The target is a peptidoglycan-binding lysin domain protein from Bacillota, possibly a single domain of a longer chain. Its site combines a loop near the N-terminus, an exposed strand and lysines from neighbouring parts of the fold. The binder is a 125-residue nanobody, numbered straight along its chain rather than by an antibody scheme.

Target sequence: MSMLSFRKFPFKHSVPCPSGIYWEVSPGDTLYLIAKKLNIPLKKLLAANPDVDPRNLQIGSKICIPKVD

Starting nanobody: QVQLVESGGGSVQAGGSLRLSCAASGKTDNILNMGWFRQAPGKEREGVAALSFSGGTPYYADSVKGRFTVSLDNAKNTVYLQMNSLKPEDTALYYCAAEVILRLPGGHRLYIIYWGQGTQVTVSA

Here is the predicted structure of the unmutated complex.
Amino acid sequence: MSMLSFRKFPFKHSVPCPSGIYWEVSPGDTLYLIAKKLNIPLKKLLAANPDVDPRNLQIGSKICIPKVD
Amino acid sequence: QVQLVESGGGSVQAGGSLRLSCAASGKTDNILNMGWFRQAPGKEREGVAALSFSGGTPYYADSVKGRFTVSLDNAKNTVYLQMNSLKPEDTALYYCAAEVILRLPGGHRLYIIYWGQGTQVTVSA
């Protein structure tokens, strides 16, 4: 797991996460549990991460944390 | 919290050079990497160059490889961007960025990106 979890520099993409805050996926994380731990609406978390497959969350990947209005 | 102050922007003719500086201050102990982004009018902000505070090979966007060099002065917490052979398409507002790690209870990790205000680079034909 760790040797396949190379940290991506945010500078490989043209547009970084608007909040600038990322959660690193740990074993056992789901987007639901991350949203619950951070007390944010799951819909907002999903919308902030349109390219992430909720059914195949990669350990070591970074999840953009949306701004809470 | 980390504060970033850019300097060194300006106007230059194509083929010229500029050197940008970005000084980090505040709680700098947990900075993992620093680098540069740019945004031209009508375009999305894009990554330009970055390096890790632990060392290693710097990252460069394909459009600037061989022309730009990023470097770090650890003692001053300052990152530099040497821009050579400048082209009109390099015209943009250049932003310094720093990635900081925040460790949470339960072994979870957050990464926070701090941004500078930006410094304008204008390259005329």
């Amino acid at each position: 797991m760790s040797m396949l979890s190379f940290r991506k520099f945010p500078f490989k993409h043209s547009v970084p996460c608007p909040s600038g805050i990322y959660w690193e996926v740990s074993p056992g994380d789901t987007l639901y549990l991350i949203a619950k731990k951070l007390n944010i609406p799951l819909k907002k978390l999903l919308a902030a991460n349109p390219d992430v497959d909720p059914r195949n969350l990669q350990i070591g990947s970074k999840i953009c944390i949306p701004k809470v209005d | 919290q980390v504060q970033l102050v850019e300097s060194g922007g300006g106007s230059v003719q194509a083929g010229g050079s500029l050197r940008l500086s970005c000084a980090a201050s505040g709680k700098t102990d947990n900075i993992l990497n620093m680098g540069w982004f740019r945004q031209a009018p009508g375009k999305e902000r894009e990554g330009v160059a970055a390096l890790s505070f632990s060392g290693g090979t710097p990252y460069y966007a394909d459009s600037v490889k061989g022309r730009f060099t990023v470097s770090l002065d650890n003692a001053k917490n300052t990152v530099y961007l040497q821009m050579n052979s400048l082209k009109p398409e390099d015209t943009a507002l250049y932003y310094c960025a720093a990635e900081v790690i925040l460790r949470l209870p339960g072994g979870h990790r957050l990464y926070i990106i701090y941004w500078g205000q930006g410094t304008q680079v204008t390259v005329s034909a």

At the start, the nanobody's CDR3 runs alongside target residues G20 to E24, with backbone hydrogen bonds from R109, Y111 and I113. Binder F37, A50, Y59 and A97 gather around target F11 in the loop. Nothing here is measured in a lab: the structures are predicted, and each outcome comes from a model's scoring of the interface. Each mutant is compared with the parent, the best design up to that point.

What does the CDR3 swap L110->F do?

The mutant is less likely to bind, by the model, and is discarded. Leucine lies against target I21 and W23, whereas with phenylalanine the model cannot place the nanobody reliably. Both side chains are hydrophobic, so the rigid ring may be the wrong shape for this spot, though there are no dependable new contacts to check.

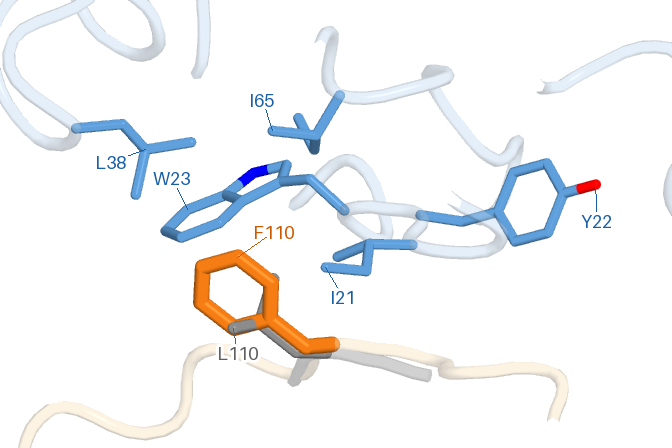
L110->F is shown with target I21, Y22, W23, L38 and I65, with the old side chain gray, the new one orange and target residues blue. These views use one predicted model apiece and draw its polar contacts as dashes; the discussion ignores those that don't recur across predictions.

How does R109->V/Y111->Q, both in CDR3, compare with the parent?

The modelled interface deteriorates, so the parent stays. Both positions keep their backbone hydrogen bonds to the strand, but valine cannot form arginine's salt bridge with target E24, and glutamine drops tyrosine's hydrogen bond to that same residue. Binder E99 also loses its salt bridge with target K62. The lost polar contacts are a plausible cause, but neither swap can be blamed alone.

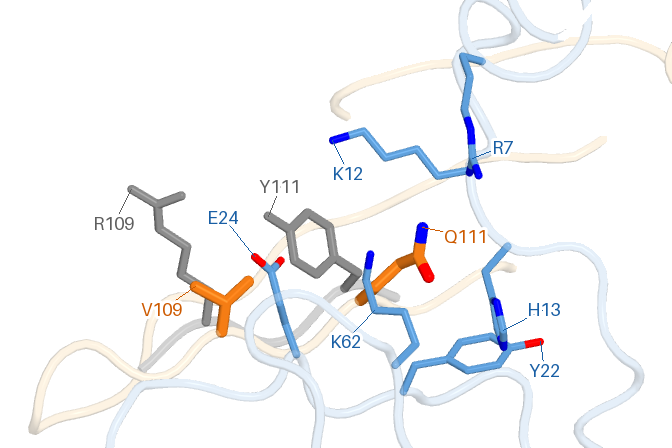
Y111->Q and R109->V appear with target R7, K12, H13, Y22, E24 and K62.

What follows from G35->P/I113->V, in CDR1 and CDR3?

The score is about level, and the parent is kept. Valine, branched and hydrophobic like isoleucine, preserves the backbone hydrogen bond to target G20 and the contact with Y22. The pose shifts, and position 35 trades a faint touch on target F11 for one on F6. The pair seems tolerated without adding anything.

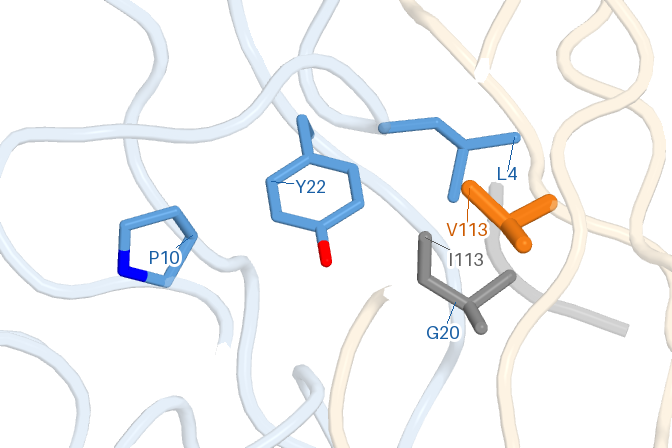
I113->V is drawn with target L4, P10, G20 and Y22.

How does the design fare with S52->T/Y111->W, in CDR2 and CDR3?

The modelled interaction gets stronger, and this mutant becomes the parent. Tryptophan keeps the hydrogen bonds to target E24 and the Y22 backbone, and its broad ring lies against target H13, Y22 and K62. In the shifted pose, binder E99 exchanges its salt bridge with target K62 for a hydrogen bond to H13. Position 52 has no lasting contact before or after, which suggests tryptophan matters more, although the swaps are not separated.

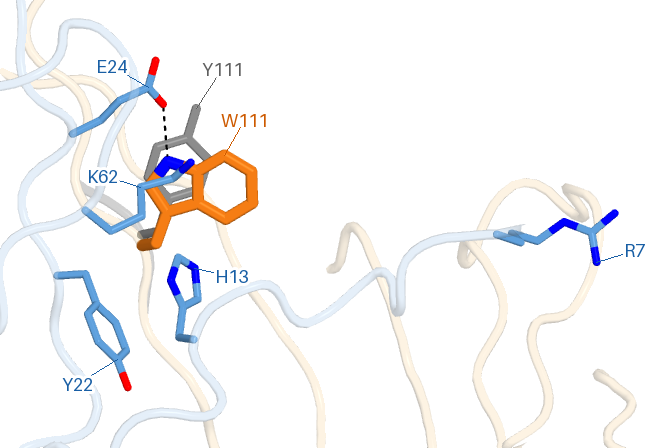
Y111->W is seen with target R7, H13, Y22, E24 and K62.

What happens with P58->I/L104->P/I112->L, spread over CDR2 and CDR3?

This mutant is far inferior by the score and is dropped. In the parent, L104 rests on target W23 and I112 on target I21, while P58 makes no consistent contact. The mutant has no trustworthy placement. Removing one proline and adding another could reshape both loops, but the contacts cannot say which swap is responsible.

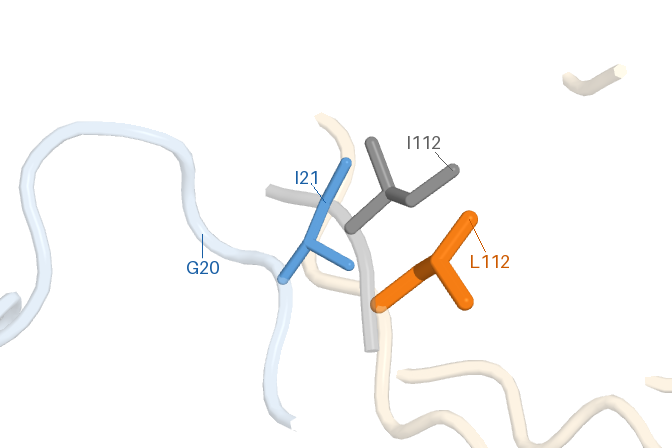
I112->L is shown beside target G20 and I21.

What is the effect of Y59->S/I112->S/I113->L, again in CDR2 and CDR3?

Binding is less likely, by the model, and the parent stands. The nanobody adopts a different pose. S59 meets target M3 instead of K8, F9 and P10, and S112 only grazes G20 and I21. L113 moves from target F11, H13 and Y22 to F6 and P10, losing the backbone bond to G20. The small, polar serines probably offer too little surface to hold the original arrangement.

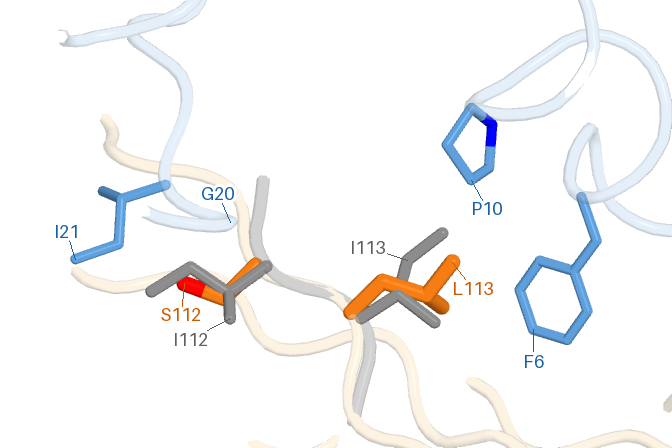
I113->L and I112->S appear with target F6, P10, G20 and I21, with the old binder laid onto the new pose.

Where does the CDR3 combination R109->S/I112->P/I113->D lead?

The modelled interface deteriorates sharply, and none of the swaps is kept. All three parent residues line the target strand, and without them the model settles on no dependable pose. Serine lacks the charge to pair with target E24, proline suits strand geometry poorly, and aspartate puts a charge where isoleucine meets target F11 and Y22. Any of these could contribute.

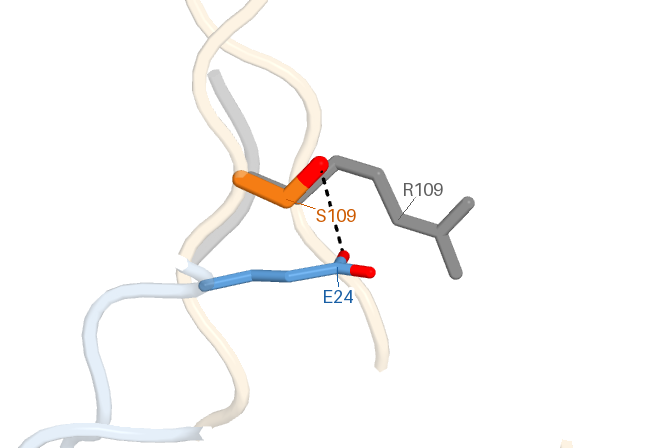
R109->S is drawn next to target E24.

What comes of W111->H in CDR3?

The mutant is superior by the score and takes over as parent. Histidine retains the hydrogen bonds to target E24 and the Y22 backbone, along with the contact with K62, but gives up tryptophan's packing against H13 and Y22. More contact is therefore not always favored. A compact polar ring may fit better between E24 and K62, though the contacts alone do not explain the gain.

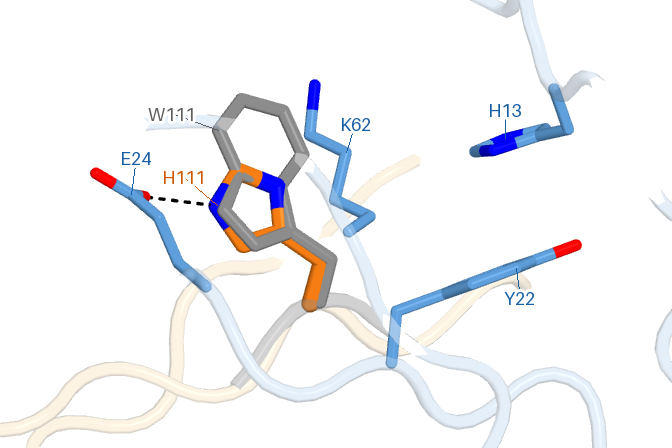
W111->H is shown with target H13, Y22, E24 and K62.

How does the CDR3 pair R109->K/H111->V perform?

The modelled interaction gets much weaker, so the parent remains. The backbone hydrogen bonds survive, but both side-chain bonds to target E24 disappear. Lysine keeps the positive charge yet does not reproduce arginine's salt bridge, and valine has no polar group to replace histidine's. As with R109->V/Y111->Q, backbone pairing alone appears unable to make up the loss.

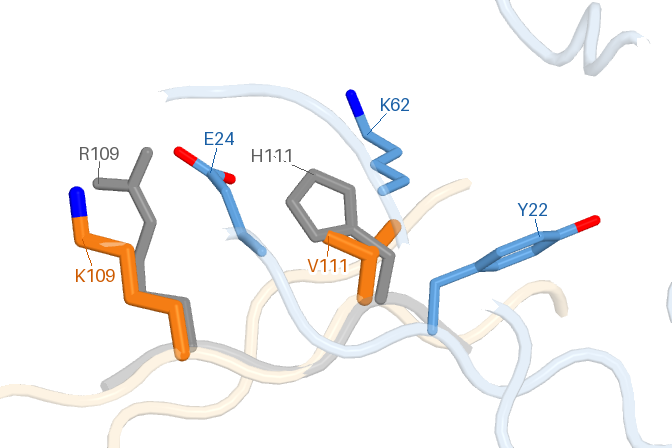
H111->V and R109->K are seen with target Y22, E24 and K62.

What does Y59->S/L110->F, in CDR2 and CDR3, do to the design?

By the model it is less likely to bind, and it is set aside. Phenylalanine reaches target I21 and L38 as well as W23. However, serine touches R7 in place of tyrosine's spread over target K8, F9 and P10. As the pose shifts, binder N33 and A50 leave target F11, and A50 also leaves P10. The extra contact near the strand apparently does not offset the looser hold on the loop.

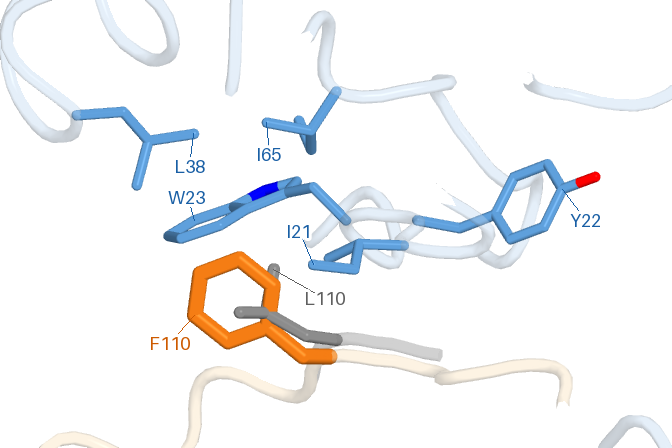
L110->F appears with target I21, Y22, W23, L38 and I65.

What is the result of N33->D/R109->L, in CDR1 and CDR3?

The modelled interface deteriorates, and the parent is retained. Asparagine sits against target P10 and F11, while aspartate makes no lasting contact in the shifted pose, perhaps because a charge is unwelcome by that nonpolar patch. Leucine keeps the backbone bond and packing at target E24 but cannot form the salt bridge. Either loss could account for the decline.

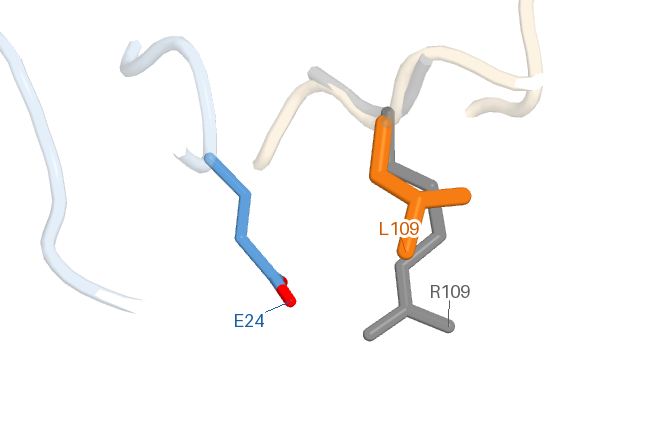
R109->L is shown beside target E24.

How does A50->V/R109->P, in CDR2 and CDR3, turn out?

The mutant is far less likely to bind, by the model, and is rejected. Its placement is too uncertain to yield contacts. In the parent, the small A50 nestles against target F9, P10 and F11, where valine may be crowded. Proline at 109 lacks both arginine's charge and a backbone NH, so it could disturb the side-chain and backbone bonds to target E24 together.

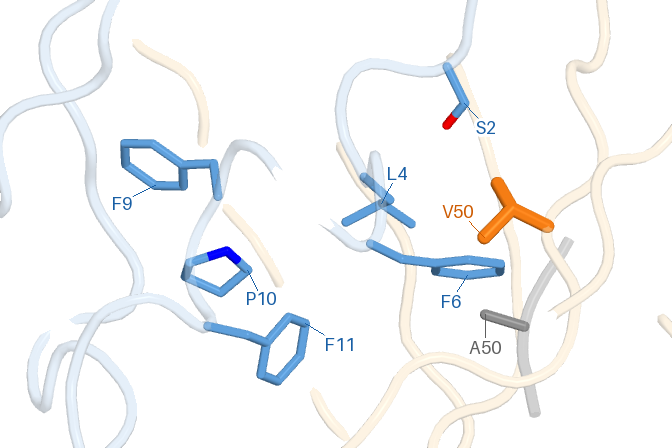
A50->V is drawn with target S2, L4, F6, F9, P10 and F11.

What about A97->H/L104->Q, both in CDR3?

It is inferior by the score and goes no further. Histidine still touches target F11, but the pose shifts, and binder A50 loses F11 while N33 loses P10. The larger side chain may be pushing the target loop away. Polar glutamine also gives up leucine's contact with target W23. Binder E99 regains its salt bridge with target K62, which is not enough to compensate.

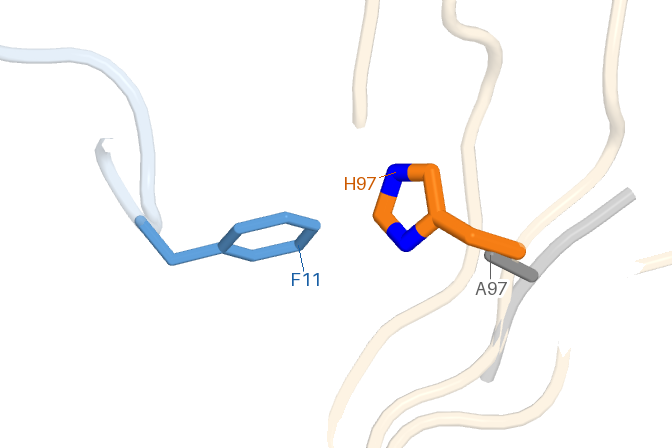
A97->H is seen next to target F11.

What does A98->V, near the base of CDR3, change?

The modelled interaction is essentially unchanged, and the parent keeps its place. Alanine and valine both merely brush target F11. A slightly larger nonpolar side chain seems to make little difference at a position so marginal to the interface.

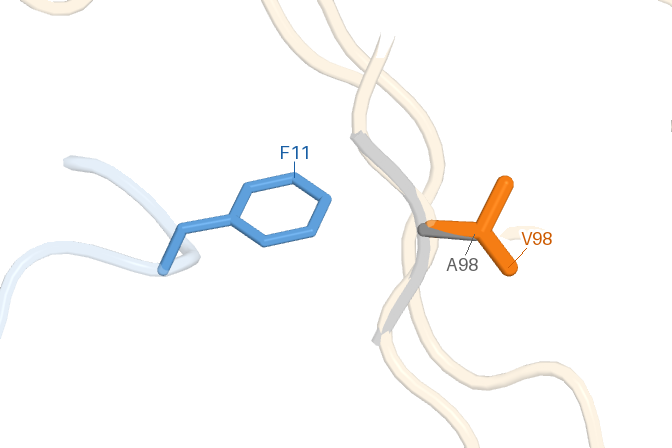
A98->V is shown with target F11.

How does the model rate Y59->K/L104->P, in CDR2 and CDR3?

The modelled interaction gets weaker, leaving the parent in place. Lysine only skims target K8 and F9, where tyrosine lies across K8, F9 and P10, and its positive charge may suit a loop carrying R7 and K8 poorly. Proline loses leucine's contact with target W23. The pose shifts, separating binder A50 from target F11 and breaking the hydrogen bond from binder H108 to target K37.

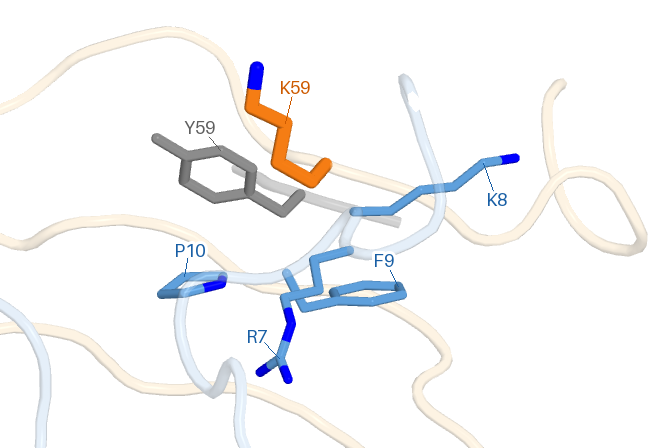
Y59->K appears with target R7, K8, F9 and P10.

What happens with T52->Y/G55->S/I101->L, two swaps in CDR2 and one in CDR3?

The modelled interface improves, and all three swaps pass into the new parent. None of the old residues has a consistent target contact. Tyrosine now reaches the loop, hydrogen bonding to the backbone of target K8 and resting against P10. S55 lightly touches target R7, and L101 still makes no stable contact. Y52 is the likeliest source of the gain, though it is not tested alone.

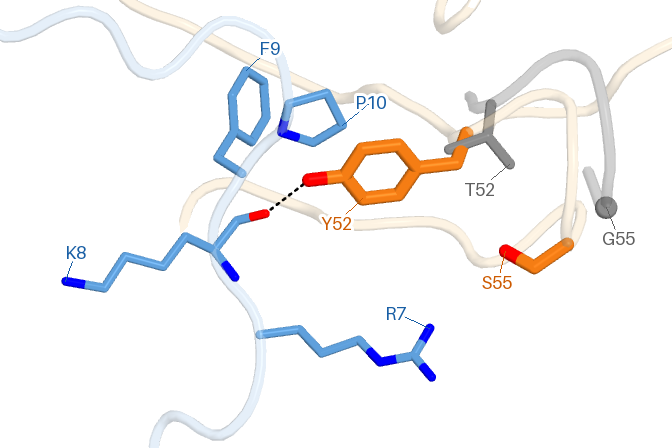
T52->Y and G55->S are drawn with target R7, K8, F9 and P10.

How does H111->Y, which restores the starting CDR3 residue, compare?

The mutant is inferior by the score, so histidine stays. Tyrosine makes the same hydrogen bonds to target E24 and the Y22 backbone, keeps the K62 contact and adds packing against E24. Binder L104 also gains contact with target W23. These contacts do not explain the decline, but histidine has now outscored both tryptophan and tyrosine in single swaps.

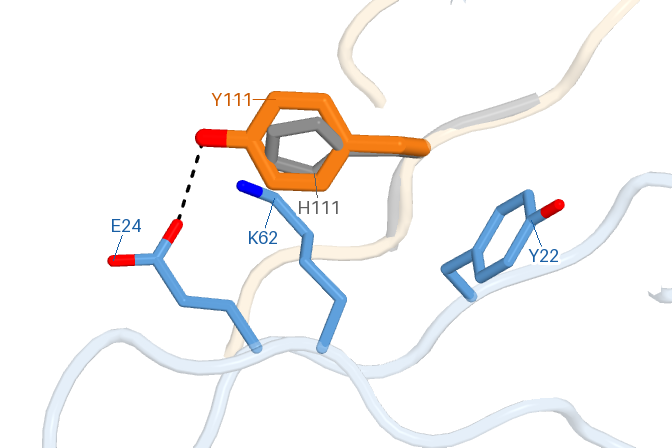
H111->Y is shown with target Y22, E24 and K62.

What follows from Y59->W/A98->K/L110->Q, across CDR2 and CDR3?

The modelled interaction becomes much weaker, and the mutant is not kept. Tryptophan covers target K8, F9 and P10 but loses R7. Glutamine keeps target W23 but loses I21, and K98 brings a charge to the fringe of target F11. Binder N33, T57 and L104 gain contacts with the target's P10 backbone, R7 and W23, respectively. Polar side chains in nonpolar surroundings may outweigh those gains, though the contacts only partly explain so large a drop.

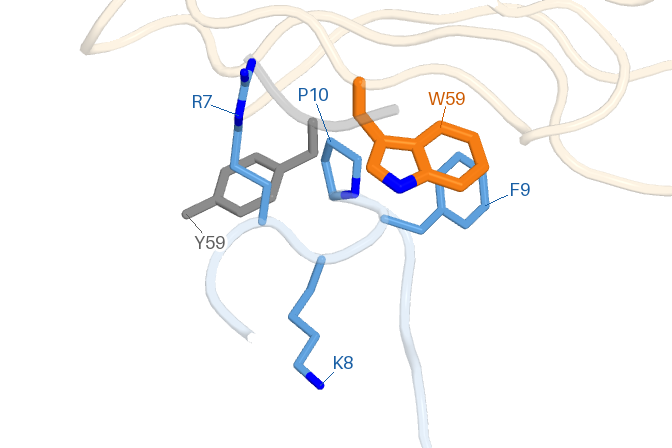
Y59->W is seen with target R7, K8, F9 and P10.

The best design overall comes from the T52->Y/G55->S/I101->L mutant. Relative to the start it carries S52->Y/G55->S/I101->L/Y111->H. It is far superior by the score, and its interface is predicted with confidence.

Final nanobody: QVQLVESGGGSVQAGGSLRLSCAASGKTDNILNMGWFRQAPGKEREGVAALYFSSGTPYYADSVKGRFTVSLDNAKNTVYLQMNSLKPEDTALYYCAAEVLLRLPGGHRLHIIYWGQGTQVTVSA

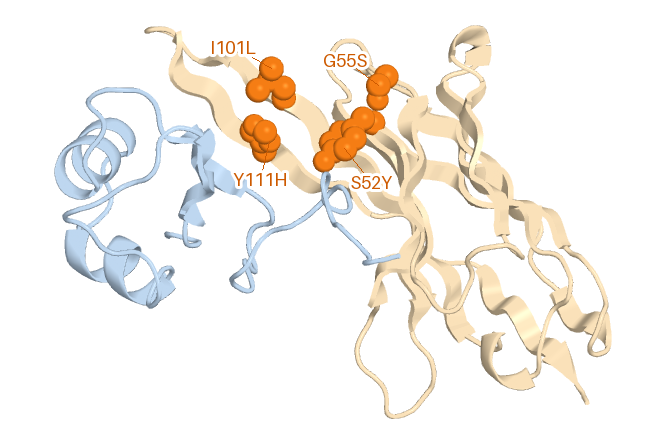
The whole final complex is shown with the target pale blue, the binder pale orange and the side chains that differ from the start as orange spheres.

The predictions favor a binder that holds both the strand and the loop of this target. Along the strand, binder positions 109, 111 and 113 supply backbone hydrogen bonds to target E24, Y22 and G20. Arginine at 109 and histidine at 111 add side-chain bonds to E24. Every mutant replacing that arginine scores lower, although always with other swaps present. Aliphatic side chains suit the rest of the strand: L110 against target I21 and W23, I112 against I21, and isoleucine or perhaps valine at 113. Binder H108 adds a hydrogen bond to target K37.

At the loop, the predictions favor tyrosines at binder positions 52 and 59 to cover target R7 through P10. Small alanines at 50 and 97, together with N33 and F37, accommodate target F11 and its neighbours.

The model disfavors phenylalanine at 110. With less certainty, since the evidence comes from combined swaps, it also disfavors prolines in the contacting part of CDR3, extra bulk at 50 or 97, polar replacements for the hydrophobic contacts, and side chains at 109 and 111 that give up their bonds to target E24.